The target is an ESX-1 secretion-associated protein from Mycobacteroides.

Target sequence: MRRVDNQGGEAEDQGGYVKVVVDNCGRVQSIWLDPRLSATDPSKLGPHVAAVCAQAFNQRVEQIGKIVAANADLLDQSTVDVVEAIAQRFKQ

Starting binder sequence: SIYKKPKNLGDDVYSYIDDNVAVIFDKKENKVEIEIDGIKEIFYDFKVDSSLIEYDEEKQKEIEKDFEILNKILKKIEKKFGKEALQ

Predicted structure:
Amino acid sequence: MRRVDNQGGEAEDQGGYVKVVVDNCGRVQSIWLDPRLSATDPSKLGPHVAAVCAQAFNQRVEQIGKIVAANADLLDQSTVDVVEAIAQRFKQ
Amino acid sequence: SIYKKPKNLGDDVYSYIDDNVAVIFDKKENKVEIEIDGIKEIFYDFKVDSSLIEYDEEKQKEIEKDFEILNKILKKIEKKFGKEALQ
């Protein structure tokens, strides 16, 4: 299996309470939740986990963006522009 | 995404992720319940298999479409410049 081509993205929050892995198809592969989260405001947990999921997707998109940027002189401008547009969508 | 009202099952049992996924801690039993589109799964040790997670279907399809485009571009780079370019 290809190491880089088959890796998705991953992210965790600052304290390591939420860890998310996403696959290369754009799907969440796993979510791990630390039991210490039971002491947090429960109304904020859903949005917080969703934000970490978004960070995991963004991490993979940023990796791809770096690859495209490193080869930008050899790619047509429309390809570079498409990747940049996608990258901006994931930085939210 | 749009929040749903959290369920209060006790002092230590709450929460929610987005429109179609809810996460409920049960600290007394050291378990996490994940409800996806009305289907509930219970986990111990707070690890969740992603096969039981569904996002907003429309948003998820957009993400998958973007990844498909990005992967096609990576294949193009690999073909032209070799696998080292994918580092």

All structures and binding outcomes here were predicted by computation, not measured.

## Variant 1

The variant with phenylalanine in place of Lys40, tyrosine in place of Gln60 and lysine in place of Ile63 was predicted to bind better. Tyr60 moved a backbone hydrogen bond from the target's Gly26 to Cys25 and packed against Gly26 and Arg27, which may have helped. Lys63 still lay against the target's Phe57 and Phe90, while Phe40 made no steady contact. The pose also shifted, so no single change could be credited. This became the working design.

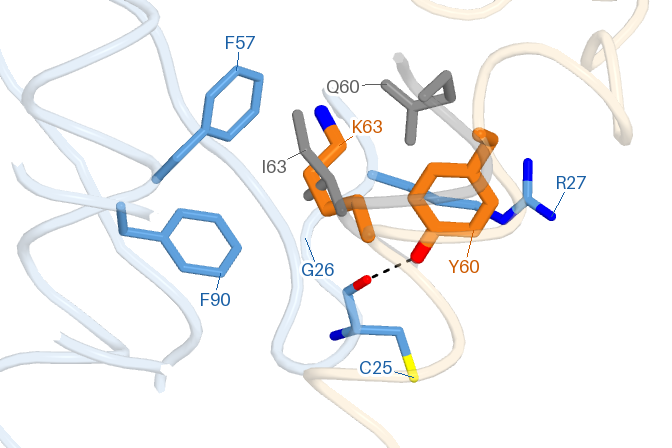
Lys63 and Tyr60 near target Cys25, Gly26, Arg27, Phe57 and Phe90, with old side chains gray, new ones orange and target residues blue. Each close-up shows one of several predicted models, with close polar atoms joined by dashes; the text counts only contacts that most of the models share.

## Variant 2

Lysine in place of Tyr16, alanine in place of Phe67 and isoleucine in place of Leu86 together worsened predicted binding. Tyr16 had covered the target's Gly46, Pro47 and Ala50, but lysine made no steady contact. Phe67 had reached target residues including Cys25, Val61 and Phe90, whereas alanine met only Asn24. The pose shifted, and losing these rings probably outweighed Ile86's closer packing on the target's Val4 and Ile67.

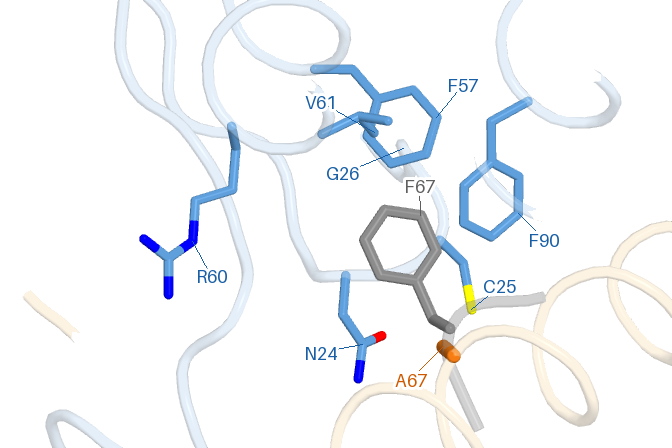
Alanine in place of Phe67, near target Asn24, Cys25, Val61 and Phe90.

## Variant 3

With serine in place of Phe25, the binder was expected to bind less strongly. The ring had rested on the target's Pro42 and Leu45, which the small, polar serine only grazed. In this design, that nonpolar contact apparently mattered.

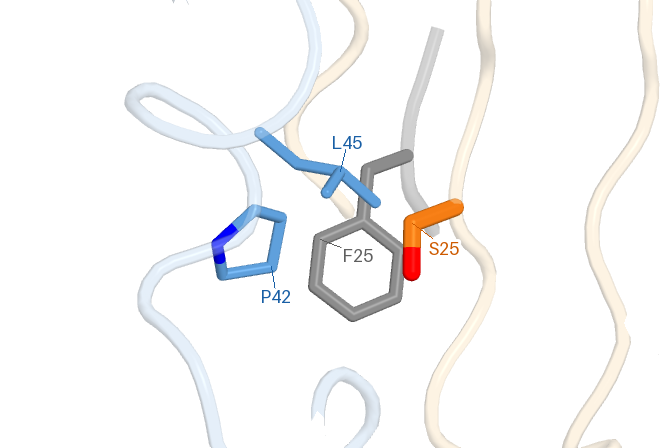
Serine in place of Phe25, near target Pro42 and Leu45.

## Variant 4

The binder bearing leucine in place of Phe25, arginine in place of Lys63 and glutamine in place of Leu86 underperformed the working design in the predictions. Leu25 kept the target's Pro42 but lost Leu45, and Gln86 gave up faint contacts. Arg63 added the target's Gly26 to Phe57 and Phe90, apparently too little to compensate.

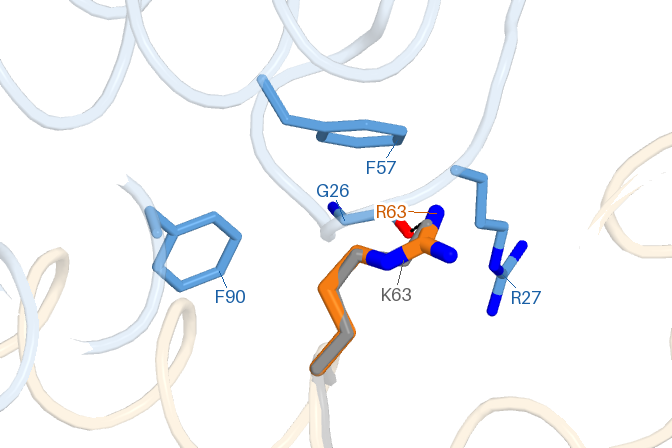
Arginine in place of Lys63, near target Gly26, Phe57 and Phe90.

## Variant 5

The variant with arginine in place of Gln87 was predicted to bind about as well and was not kept. Both terminal side chains merely brushed the target's Ile67, and arginine also Met1, suggesting a peripheral position.

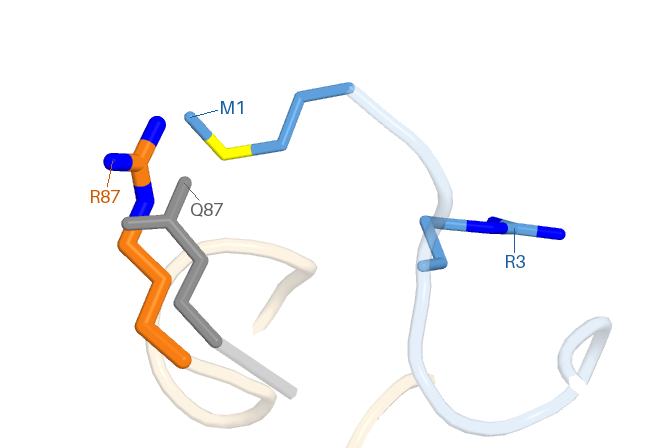
Arginine in place of Gln87, near target Met1 and Arg3.

## Variant 6

Threonine in place of Tyr14, glutamate in place of Asp66 and valine in place of Glu84 greatly worsened predicted binding. Tyr14 had packed on the target's Pro42 and Ser43. Asp66 had lain against the target's Ile86 and Phe90 and formed a salt bridge with Arg89, while Glu84 had no steady partner. The new complex could not be modelled reliably, leaving the cause uncertain.

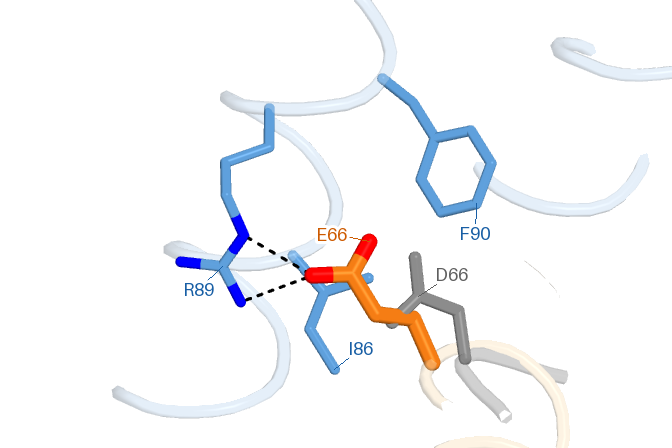
Glutamate in place of Asp66, near target Ile86, Arg89 and Phe90.

## Variant 7

Given alanine in place of Glu64, the binder was expected to bind more strongly. A salt bridge to the target's Arg27 disappeared, and alanine only skimmed Cys25, so the contacts did not explain the gain. Exposed salt bridges can be worth little, and alanine favors helices. The change entered the working design.

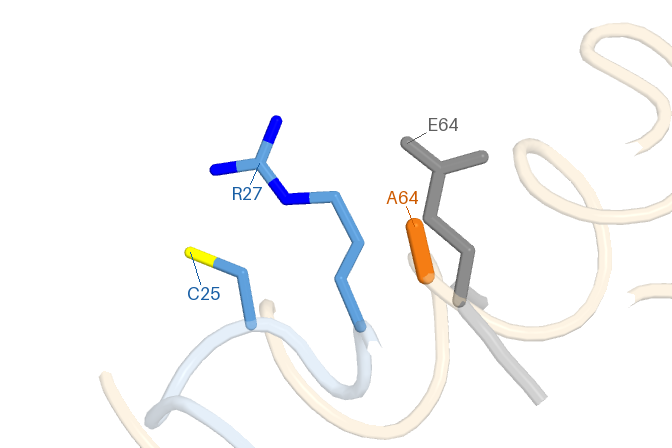
Alanine in place of Glu64, near target Cys25 and Arg27.

## Variant 8

The binder bearing glutamate in place of Tyr14, methionine in place of Phe40 and phenylalanine in place of Tyr60 fell far below the working design in the predictions. Glu14 traded packing on the target's Pro42 and Ser43 for a hydrogen bond to the Ser43 backbone. Phe40 had by now settled against the target's Arg27, Val28 and Phe57, contacts that methionine lost. Phe60, lacking a hydroxyl, no longer bonded to the target's Cys25 backbone. The pose shifted, and any of these losses could have contributed.

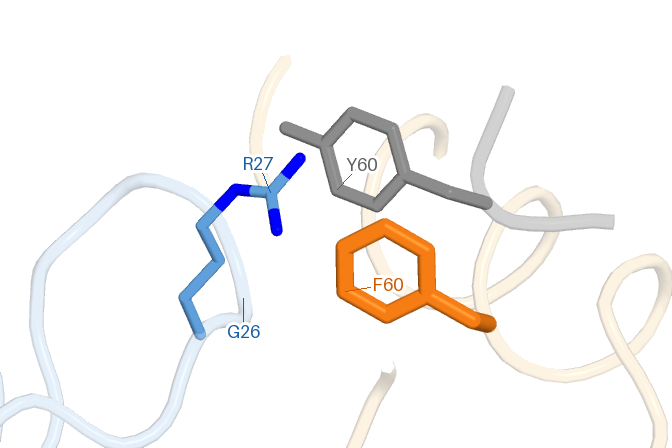
Phenylalanine in place of Tyr60 near target Gly26 and Arg27, with the old binder laid onto the new pose.

## Variant 9

The variant with serine in place of Phe25, now alongside Ala64, was predicted to bind far worse. Packing on the target's Ser38, Pro42 and Leu45 vanished, and the binder's Ile36 and Ile73 lost contacts too. Removing the ring from this design seemed to loosen the wider interface.

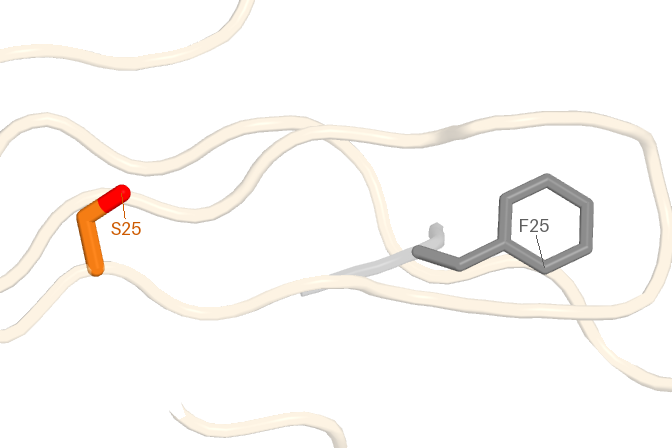
Serine in place of Phe25, with the old binder laid onto the new pose and no target residue close enough to draw.

## Variant 10

Threonine in place of Val32, valine in place of Ile36 and isoleucine in place of Phe46 sharply worsened predicted binding. Val32 had packed on the target's Leu33 and Leu45, Ile36 on Cys53 and Phe57, and Phe46 on a patch including Leu33, Pro35 and Leu45. The pose shifted and no replacement held a steady contact, suggesting that this largely nonpolar face needed bulkier, hydrophobic partners.

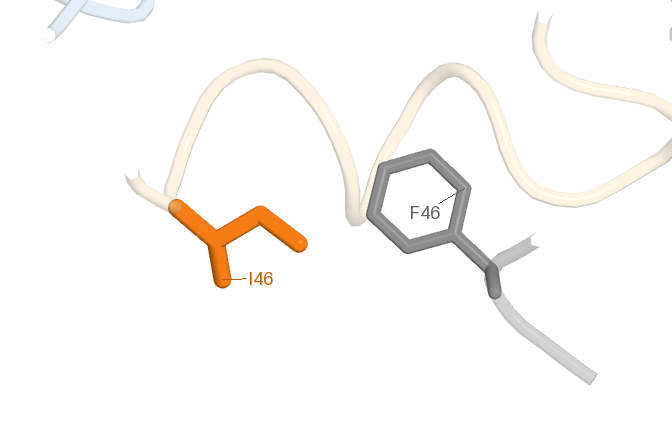
Isoleucine in place of Phe46, with the old binder laid onto the new pose and no target residue close enough to draw.

## Variant 11

With phenylalanine in place of Leu52, the binder was expected to bind about as strongly. Neither strand residue steadily touched the target, which probably explains the tolerance. The working design stayed as it was.

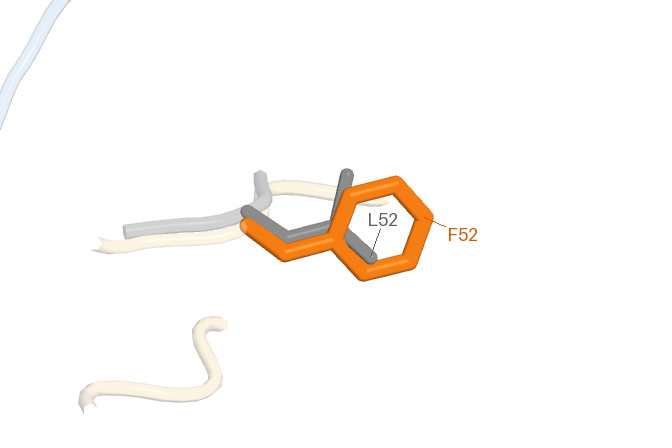
Phenylalanine in place of Leu52, with no target residue close enough to draw.

## Variant 12

The binder bearing threonine in place of Val13, serine in place of Phe25 and threonine in place of Val48 outperformed the working design in the predictions and replaced it. Positions 13 and 48 had no steady target contact before or after, and Ser25 retained only the target's Pro42. The binder's Tyr16 moved onto the target's Pro42 and Ser43, while its Val21 picked up Gly46. Since serine alone had hurt, one or both threonines may have enabled this repacking indirectly.

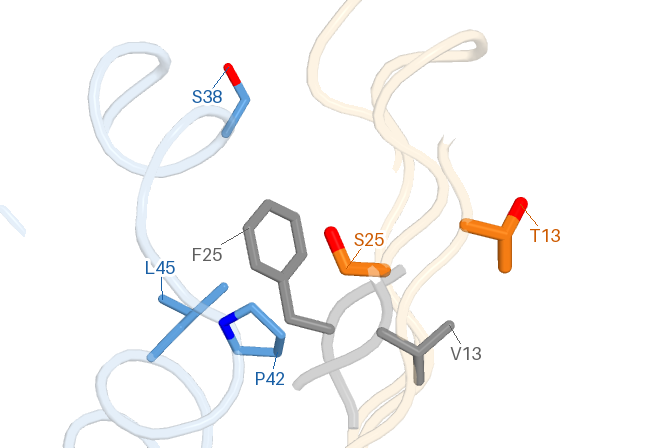
Serine in place of Phe25 and threonine in place of Val13, with target Ser38, Pro42 and Leu45.

## Variant 13

The variant with glutamine in place of Leu74 was predicted to bind about as well and was set aside. This helix position exchanged packing on the target's Ile64 and Ile67 for a hydrogen bond to its Arg60. The polar gain may have offset the nonpolar loss.

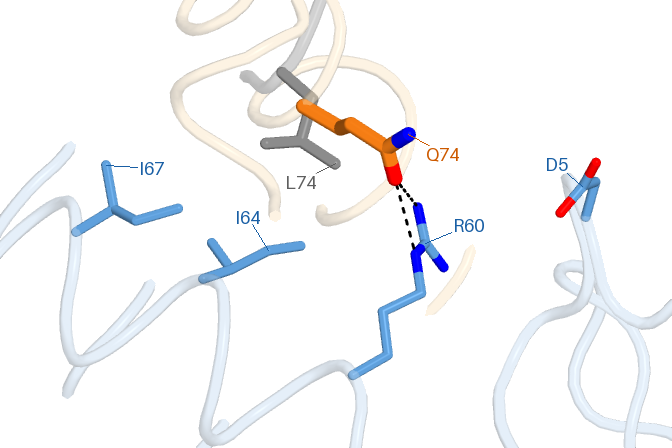
Glutamine in place of Leu74, near target Arg60, Ile64 and Ile67.

## Variant 14

Glutamine in place of Asn30, tyrosine in place of Glu57 and tyrosine in place of Leu70 worsened predicted binding. Gln30 lost a hydrogen bond to the target's Ser38, and Tyr57 lost a salt bridge to its Arg27. Tyr70 met the same target residues as leucine: Val61, Ile64, Val83 and Ile86. The missing polar links were a plausible cause, though none was tested alone.

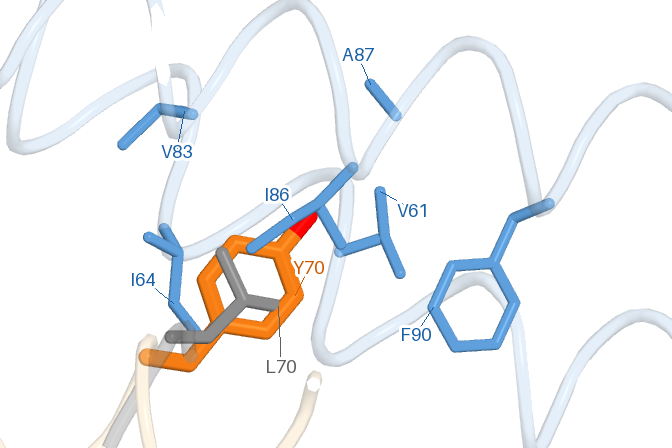
Tyrosine in place of Leu70, near target Val61, Ile64, Val83 and Ile86.

## Variant 15

Given arginine in place of each of Tyr16, Ser51 and Tyr60, the binder was expected to bind far less strongly. Arg16 lost the target's Pro42, Ser43 and Pro47. The binder's Arg60 still bonded to the target's Cys25 backbone but brought positive charge beside Arg27. Lost packing and repulsion probably outweighed Arg51's new hydrogen bond to the target's Ile31 backbone.

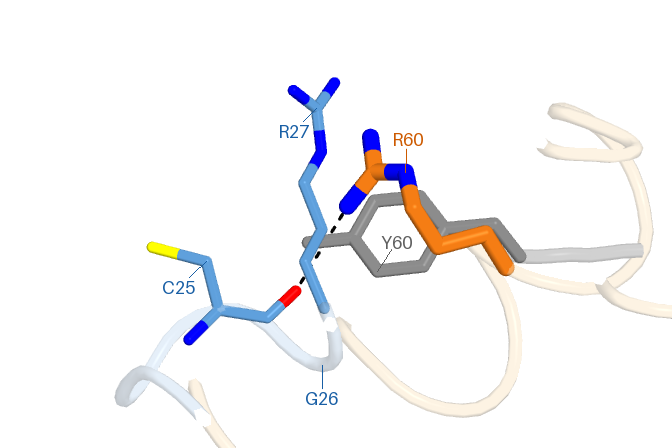
Arginine in place of Tyr60, near target Cys25, Gly26 and Arg27.

## Variant 16

The binder bearing glycine in place of Pro6, phenylalanine in place of Leu52 and phenylalanine in place of Asp66 outperformed the working design in the predictions and was kept. Gly6 gave up the target's Pro42 and Ser43, and Phe52 again made no steady contact. Phe66 packed on the target's Ile86, Arg89 and Phe90, while the binder's Glu62 took over the salt bridge to Arg89. A ring plausibly suited this mostly nonpolar patch better than aspartate, but its effect was not isolated.

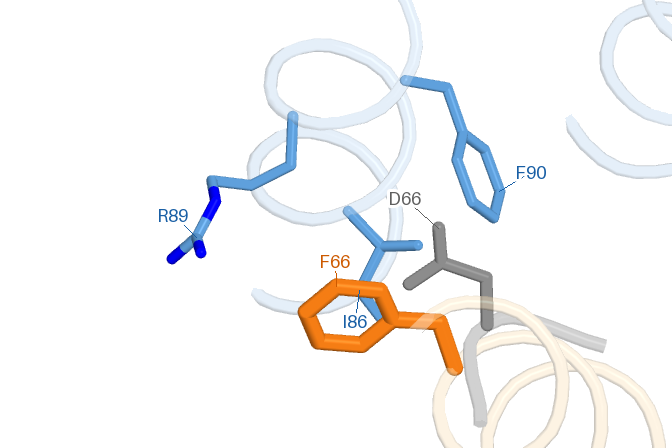
Phenylalanine in place of Asp66, near target Ile86, Arg89 and Phe90.

## Final design

Variant 16 was the best overall, combining the changes from variants 1, 7, 12 and 16. It was predicted to bind far better than the starting binder, with a confidently modelled interface.

Final sequence: SIYKKGKNLGDDTYSYIDDNVAVISDKKENKVEIEIDGIFEIFYDFKTDSSFIEYDEEKYKEKAKFFEILNKILKKIEKKFGKEALQ

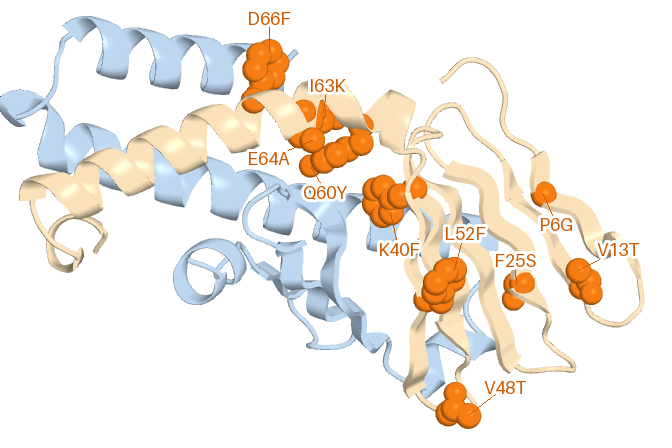
The final complex, with the target pale blue, the binder pale orange and side chains that differ from the start as orange spheres.

## What the target wants

The predictions favored broad hydrophobic coverage, although much of the evidence came from combined changes. On the binder's helix, Phe66, Phe67 and Leu70 covered the target's Phe57, Val61, Ile64, Val83, Ile86 and Phe90. From the strands and an adjoining loop, Tyr16 covered the target's Pro42 and Pro47, while Val32, Ile36, Phe40 and Phe46 met its Leu45, Ala50, Val28 and Leu33, respectively.

Polar partners were favored around these patches: the binder's Tyr60 for the target's Cys25 and Gly26 backbone, Asn30 for Ser38, Glu57 for Arg27 and Glu62 for Arg89. Position 64 did better with alanine than glutamate, and positions 52, 74 and 87 tolerated the substitutions tried.

The predictions argued against replacing the binder's Tyr14 or Tyr16 with small or charged residues, shrinking its contacting hydrophobic side chains, or placing positive charge beside the target's Arg27. Position 25 depended on context, with serine succeeding only alongside Thr13 and Thr48.